The site on this BON domain-containing protein from Mycoplana dimorpha poses a mixed chemical problem. It is largely helical, with alanines and other nonpolar residues lying close to arginines and glutamates, and it extends onto neighboring strands and loops. A binder has to cover the nonpolar surface without leaving the nearby charges buried and unpaired. The binder here is an antibody Fv. All structures are computed, and every effect on binding is a prediction drawn from them, not a measurement.

Target sequence: MNADMSPDRGVDHLGLVESVRCALAMSPDIELAGIEVEAQGNDIVLRGTCRSALGAATARRIAEEIAGPEHVHTVIIIARDDDR

Starting design: VH: EVQLQQSGPELVQPGASVKISCKTSGYDFTKYLMHWVKQSHGKSLEWIGGILPGYDAASYKQSFKDKATLTVDKSSSTAYMELNSLTSEDSAVYYCATEGFDYWGQGTLVTVSA VL: DILLTQSPAILSVSPGERVSFSCRASQSVGRWLHWFQQRINGSPRLLIEYATNLASGIPSRFSGSGSGTDFTLTINSVESEDIADYYCQQENSDSVTFGSGTKLEIK

Structure prediction before any mutation:
């Protein structure tokens, strides 16, 4: 309870969001640069579309390296793989 | 403590199918991708594919798209790989591994006999 | 797919020697290159992640270096328990690739 009552500074949230955006943009896979990054409370939310399960996992892992695994959530659509 | 326990060895005939299980514990199974890897005797490791259990969505190496099917049972935190139309080229040890490859199953030997 | 070429295929060294393993990627992978050890009859074991970071529980005699296309794993003083096969591995959003491997033997 008390840890949740600590105020969050907007600068810290914007810093984490921008760091994650930069990391996704600098990824060798340009698909990940299209993932939107949002702050939600103390957490980071990734939104967008990936072409594969591996891509979605990669985006989340990049964000987790910066923000911590407990603070990253994904709302990612994995596009259907018609080559299956 | 993260653990991956695979099903036991399989001796099968050509043309058959086999389904290997990988039961997990100690981490959030639904959040992270589970990899599957093939290693033929005396050879390097070959990635087959991976599955994100929360999405029930899999990625496959192109050479395995028609050979392997990855599934999960979220309620038991278990991943499965089915190999179809087995030939001697499919004889190998098969591993499951966590998303970062920091934890591996013990391997499942599949032997396809003539 | 990215090709990872490891050389040489076999390294033979004496105990206590410094040994280096080479991995070359067919295109830049940044620092997204990892190293594994596999002892006989064992599962692969993560040694180094992101080119240079020692994995949990791995002895400090192991180290990694490189970025882009050329990577090196080094054991600064080989011990008998280091007899194993060593693999590099990379991952991007399309695929995972393992190198061909280098076998370490003790003379």

Numbering runs sequentially along each chain. Binder residues are marked heavy or light, and unmarked residues belong to the target. Each variant is compared with the parent, the best design up to that point.

## Variant 1: light G30N

With light G30N, the Fv is predicted to bind more weakly. The glycine, in CDR-L1, has no stable contact with the target, while asparagine forms a hydrogen bond to the backbone of M26. That gain does not explain the result. Glycine may allow a loop shape that asparagine disfavors. The starting design remains the parent.

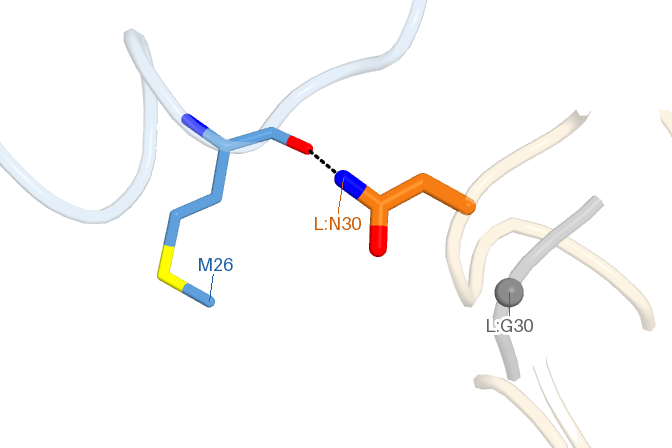
Light G30N beside target M26, with the old side chain in gray, the new one in orange and target residues in blue. Each close-up shows one of several predicted models, with close polar atoms joined by dashes; only those that persist from model to model count as bonds in the text.

## Variant 2: heavy S59D

Heavy S59D comes out far ahead in the prediction. In CDR-H2, serine hydrogen bonds to the backbone of A53 and L54. Aspartate keeps those bonds, rests against S52 and A53, and adds a salt bridge with R80, which also gains a hydrogen bond to the backbone of heavy A58. A carboxylate likely suits this spot because it can accept hydrogen bonds from the exposed amides at the start of a helix while pairing with the arginine. This variant becomes the parent.

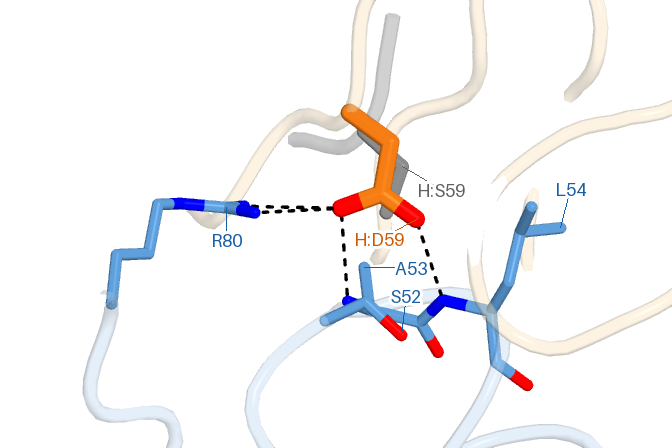
Heavy S59D with target S52, A53, L54 and R80.

## Variant 3: heavy A58E

Heavy A58E leaves predicted binding about the same. This CDR-H2 residue hydrogen bonds to R80 through its backbone, which glutamate offers just as alanine does. The added carboxylate finds no salt bridge, so being near an arginine appears insufficient. Alanine stays.

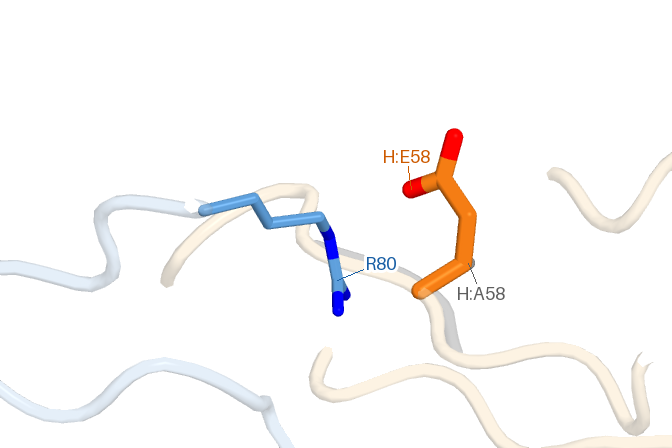
Heavy A58E near target R80.

## Variant 4: heavy L52F

The heavy L52F variant is predicted to bind much more weakly. Leucine in CDR-H2 lies against A53, and phenylalanine extends that contact to A56 and A57. Elsewhere, light S93 trades its close packing with D29 for a backbone hydrogen bond. These contacts do not account for so large a loss, though a rigid ring may fit poorly this close to the helix. The parent keeps leucine.

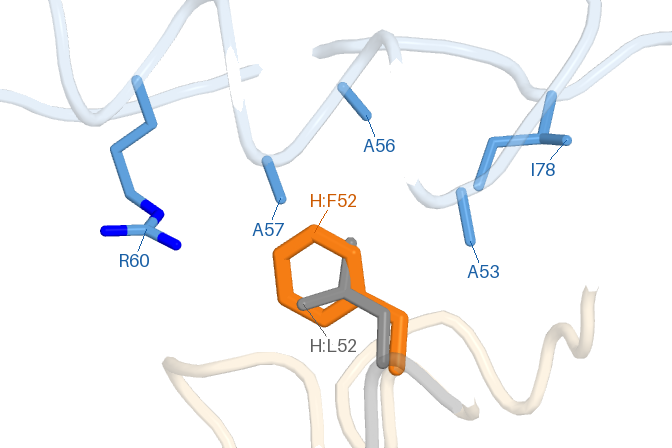
Heavy L52F with target A53, A56, A57, R60 and I78.

## Variant 5: heavy E99D

Heavy E99D comes out level with the parent in the prediction. Glutamate in CDR-H3 forms salt bridges with R60 and R61, whereas the shorter aspartate reaches only R61. Heavy K31 loses its bonds to E64 and the P69 backbone and sits near the like charge of R60. Light E49 similarly approaches E65, and heavy Y55 loses its hydrogen bond to T74. The contacts do not explain why this costs so little. The substitution is not kept.

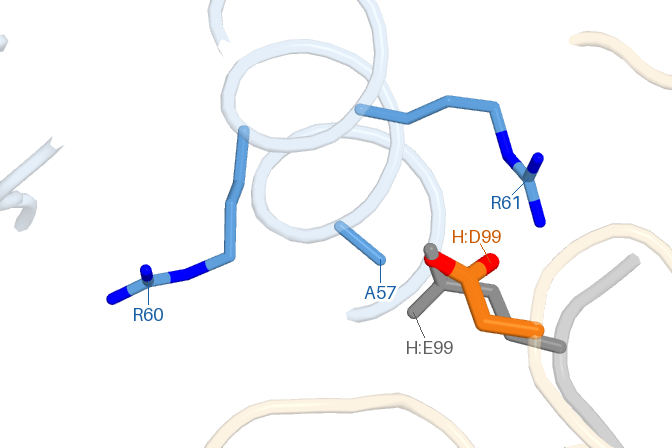
Heavy E99D with target A57, R60 and R61.

## Variant 6: heavy L33G

Heavy L33G falls far behind in the prediction. Leucine in CDR-H1 covers A53, L54 and A57, a nonpolar patch on the helix, and glycine keeps no lasting contact there. Removing the side chain probably leaves a cavity, which a new backbone hydrogen bond from light S93 to D29 does not offset. The parent is unchanged.

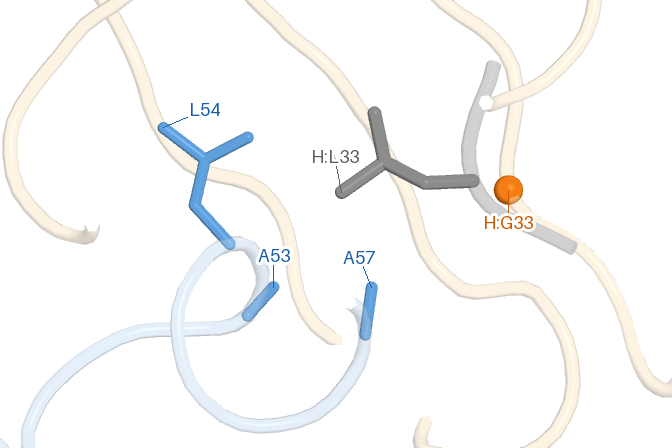
Heavy L33G with target A53, L54 and A57.

## Variant 7: light S95L

Predicted binding hardly moves with light S95L. Serine in CDR-L3 only grazes L54, and leucine does no more. Extra nonpolar bulk seems to offer little when it does not settle against the target, and serine is retained.

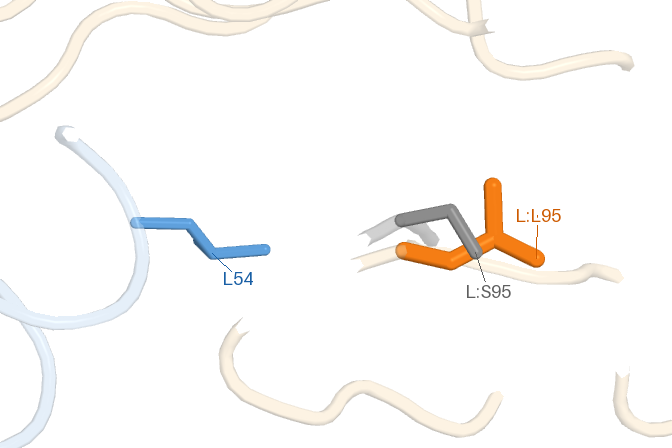
Light S95L near target L54.

## Variant 8: heavy K31Y

The Fv carrying heavy K31Y is predicted to bind more weakly. Tyrosine in CDR-H1 preserves lysine's packing and backbone hydrogen bond with R60, but loses the salt bridge with E64 and the hydrogen bond to the P69 backbone. Heavy Y55 also lets go of T74, while light S93 gains a backbone bond to D29. Losing the positive charge is a plausible cause, although the same lysine contacts disappear in variant 5 without a clear penalty. The parent keeps lysine.

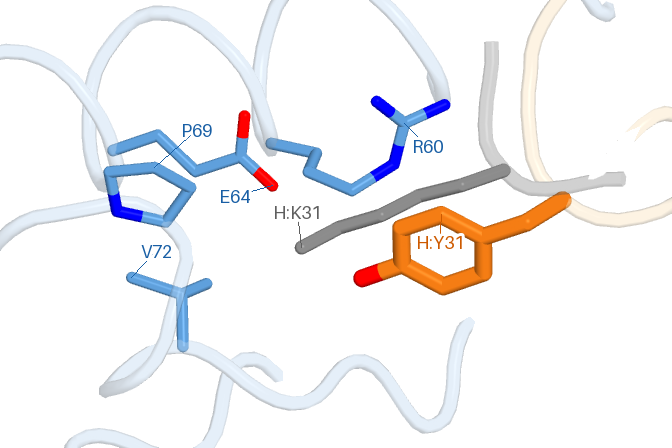
Heavy K31Y with target R60, E64, P69 and V72.

## Variant 9: heavy Y55L

Heavy Y55L makes no clear difference to the prediction. Tyrosine in CDR-H2 reaches the target's strand, hydrogen bonding to T74 and lying against I76 and I78. Leucine retains only the I78 contact, which suggests that the ring and hydroxyl add little net benefit. Tyrosine stays.

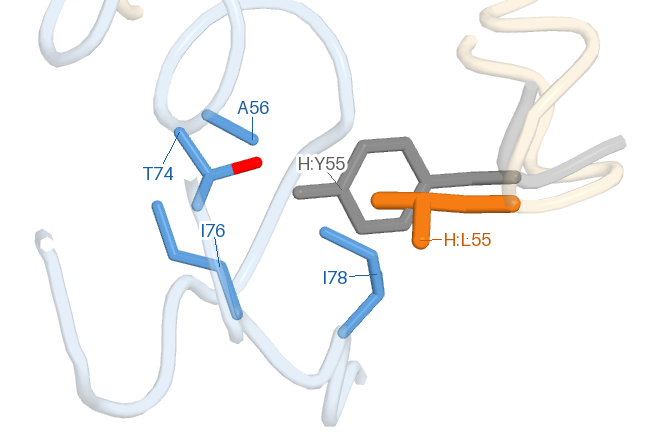
Heavy Y55L with target A56, T74, I76 and I78.

## Variant 10: heavy L33F

With heavy L33F, the Fv is predicted to bind more tightly. Phenylalanine covers A53, L54 and A57, just as leucine does. Light S93 gains a backbone hydrogen bond to D29 and heavy Y55 loses its bond to T74, but both shifts also occur in variants that fall behind. More likely, the broad ring fills the space over the small alanines more completely, consistent with the large loss for glycine. This variant is the new parent.

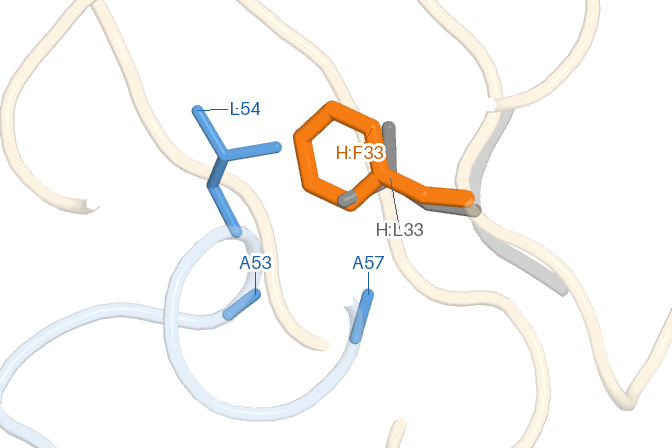
Heavy L33F with target A53, L54 and A57.

## Variant 11: heavy K31R/G100T

Together, heavy K31R/G100T come out ahead in the prediction. Arginine keeps lysine's packing with R60 and salt bridge with E64. It adds hydrogen bonds to the backbone of P69 and V72, and its own backbone bonds to R60, despite the like charges being close. In CDR-H3, threonine only brushes R61, as glycine does. Heavy Y32 now rests against E64 and hydrogen bonds to it, heavy Y55 regains T74, and light S93 loses its backbone bond to D29.

The arginine's capacity to donate several hydrogen bonds is an appealing explanation, but neither substitution is tested alone. Both pass into the new parent.

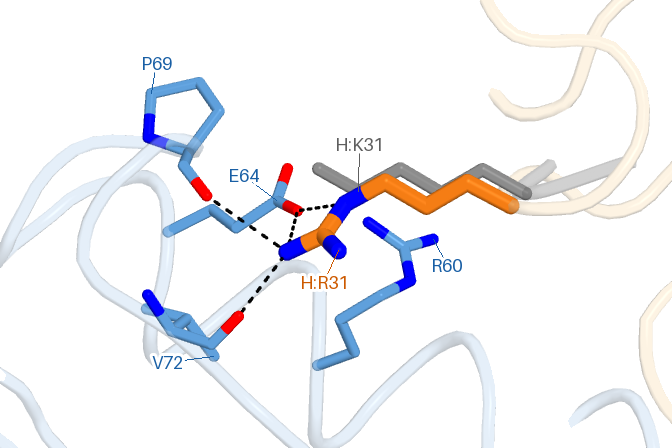
Heavy K31R with target R60, E64, P69 and V72.

## Variant 12: light D94N

Light D94N is predicted to bind about as tightly as the parent. Aspartate in CDR-L3 forms a salt bridge with R51, while neutral asparagine makes only glancing contact with D29, S52 and L54. The ion pair may be worth little more than the interactions with water that it replaces. Aspartate is retained.

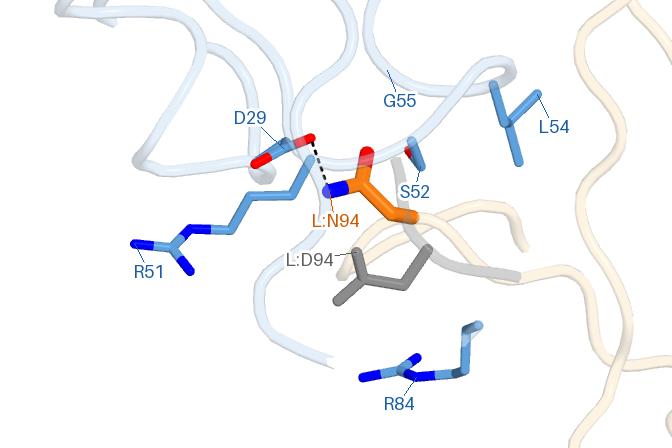
Light D94N with target D29, R51, S52, L54, G55 and R84.

## Variant 13: heavy A58V

For heavy A58V, the prediction is essentially unchanged. Valine preserves the backbone hydrogen bond to R80, and heavy Y55 picks up contact with I76. Alanine, glutamate and valine all fare similarly, as expected if this position acts through its main chain. The parent stands.

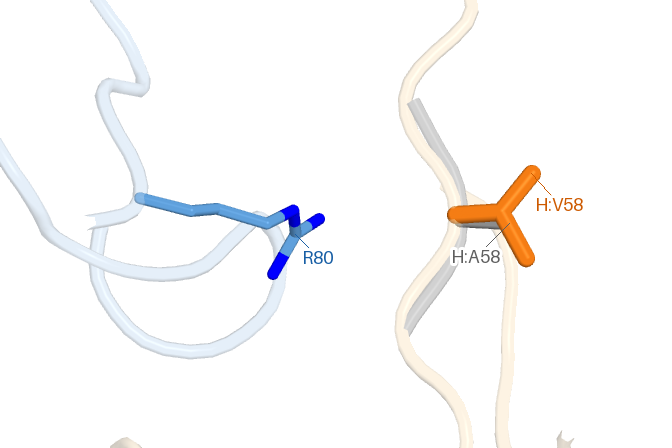
Heavy A58V near target R80.

## Variant 14: light S95G

Light S95G comes out neither ahead nor behind in the prediction. Glycine, like serine, only skims L54, and light S93 regains its backbone hydrogen bond to D29. With both a larger side chain and none at all tolerated, this position appears peripheral. Serine stays.

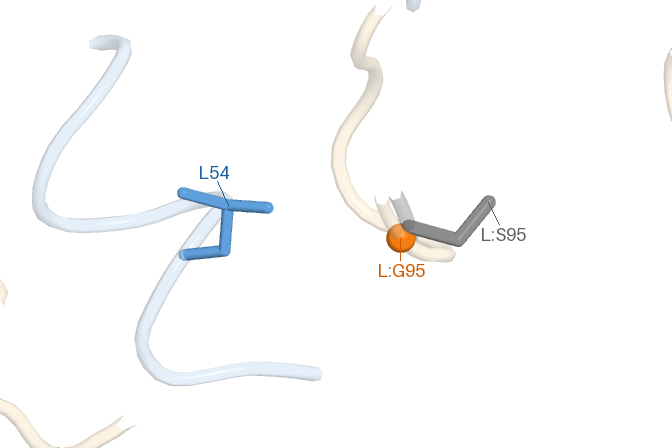
Light S95G near target L54.

## Variant 15: heavy F33I/D59S

The heavy F33I/D59S variant is predicted to bind far more weakly. Isoleucine contacts L54 and A57 but misses A53. Serine keeps the hydrogen bonds to the A53 and L54 backbone, yet gives up the R80 salt bridge and the packing with S52 and A53. Heavy L52 also loses A53 and heavy Y32 loses E64, while heavy T100 settles against R61.

Variant 2 suggests that removing the aspartate is costly, and uncovering A53 may add to the loss, but their shares cannot be separated here. Neither substitution is kept.

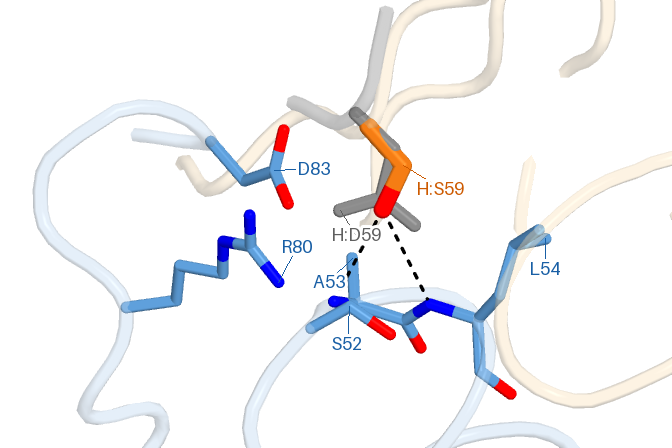
Heavy D59S with target S52, A53, L54, R80 and D83.

## Variant 16: heavy R31N/E99D

Heavy R31N/E99D comes out behind in the prediction. Asparagine still lies against R60 but loses arginine's salt bridge with E64 and its hydrogen bonds involving R60, P69 and V72. Aspartate keeps the salt bridge with R61, giving up the one with R60 and the close packing with R61. Heavy Y55 exchanges its T74 bond for contact with I76, and heavy T100 rests against R61.

Heavy E99D alone is about neutral in an earlier parent, so suspicion falls on heavy R31N, though a combined effect is possible. The parent is retained.

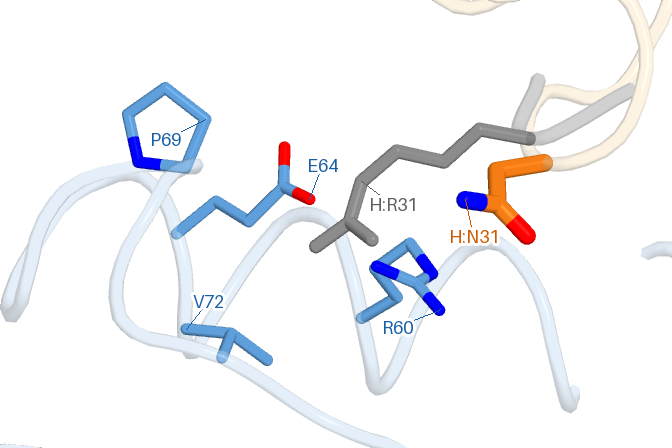
Heavy R31N with target R60, E64, P69 and V72.

## The resulting design

The best design is variant 11, which carries heavy K31R/L33F/S59D/G100T and the original light chain. It is predicted to bind far more tightly than the starting design, and its interface is modeled with confidence.

Final design: VH: EVQLQQSGPELVQPGASVKISCKTSGYDFTRYFMHWVKQSHGKSLEWIGGILPGYDAADYKQSFKDKATLTVDKSSSTAYMELNSLTSEDSAVYYCATETFDYWGQGTLVTVSA VL: DILLTQSPAILSVSPGERVSFSCRASQSVGRWLHWFQQRINGSPRLLIEYATNLASGIPSRFSGSGSGTDFTLTINSVESEDIADYYCQQENSDSVTFGSGTKLEIK

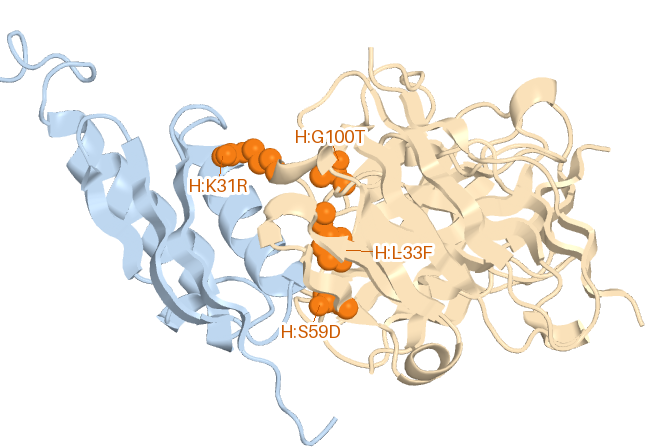
The whole final complex, with the target in pale blue, the binder in pale orange and the side chains that differ from the start as orange spheres.

## What this target wants

The predictions favor a well-fitted nonpolar center with complementary charges around it. Over A53, L54 and A57, heavy position 33 needs a substantial hydrophobic side chain, with phenylalanine preferred to leucine. At heavy position 52 the preference is reversed. Heavy position 59 favors aspartate, which meets both the backbone at the start of the helix and R80. Heavy position 31 favors a long, positive side chain near E64. The best design has arginine there, though its advantage over lysine is seen only together with heavy G100T.

An acid at heavy position 99 pairs with R61 at either length, but no neutral residue is tested. Heavy positions 55 and 58 and light positions 94 and 95 tolerate the substitutions tried, without predicted gain.

The predictions argue against emptying heavy position 33, placing phenylalanine at heavy position 52, removing the charge at heavy position 31 or 59, and replacing light G30 with asparagine. On this surface, an added contact does not by itself mean tighter predicted binding.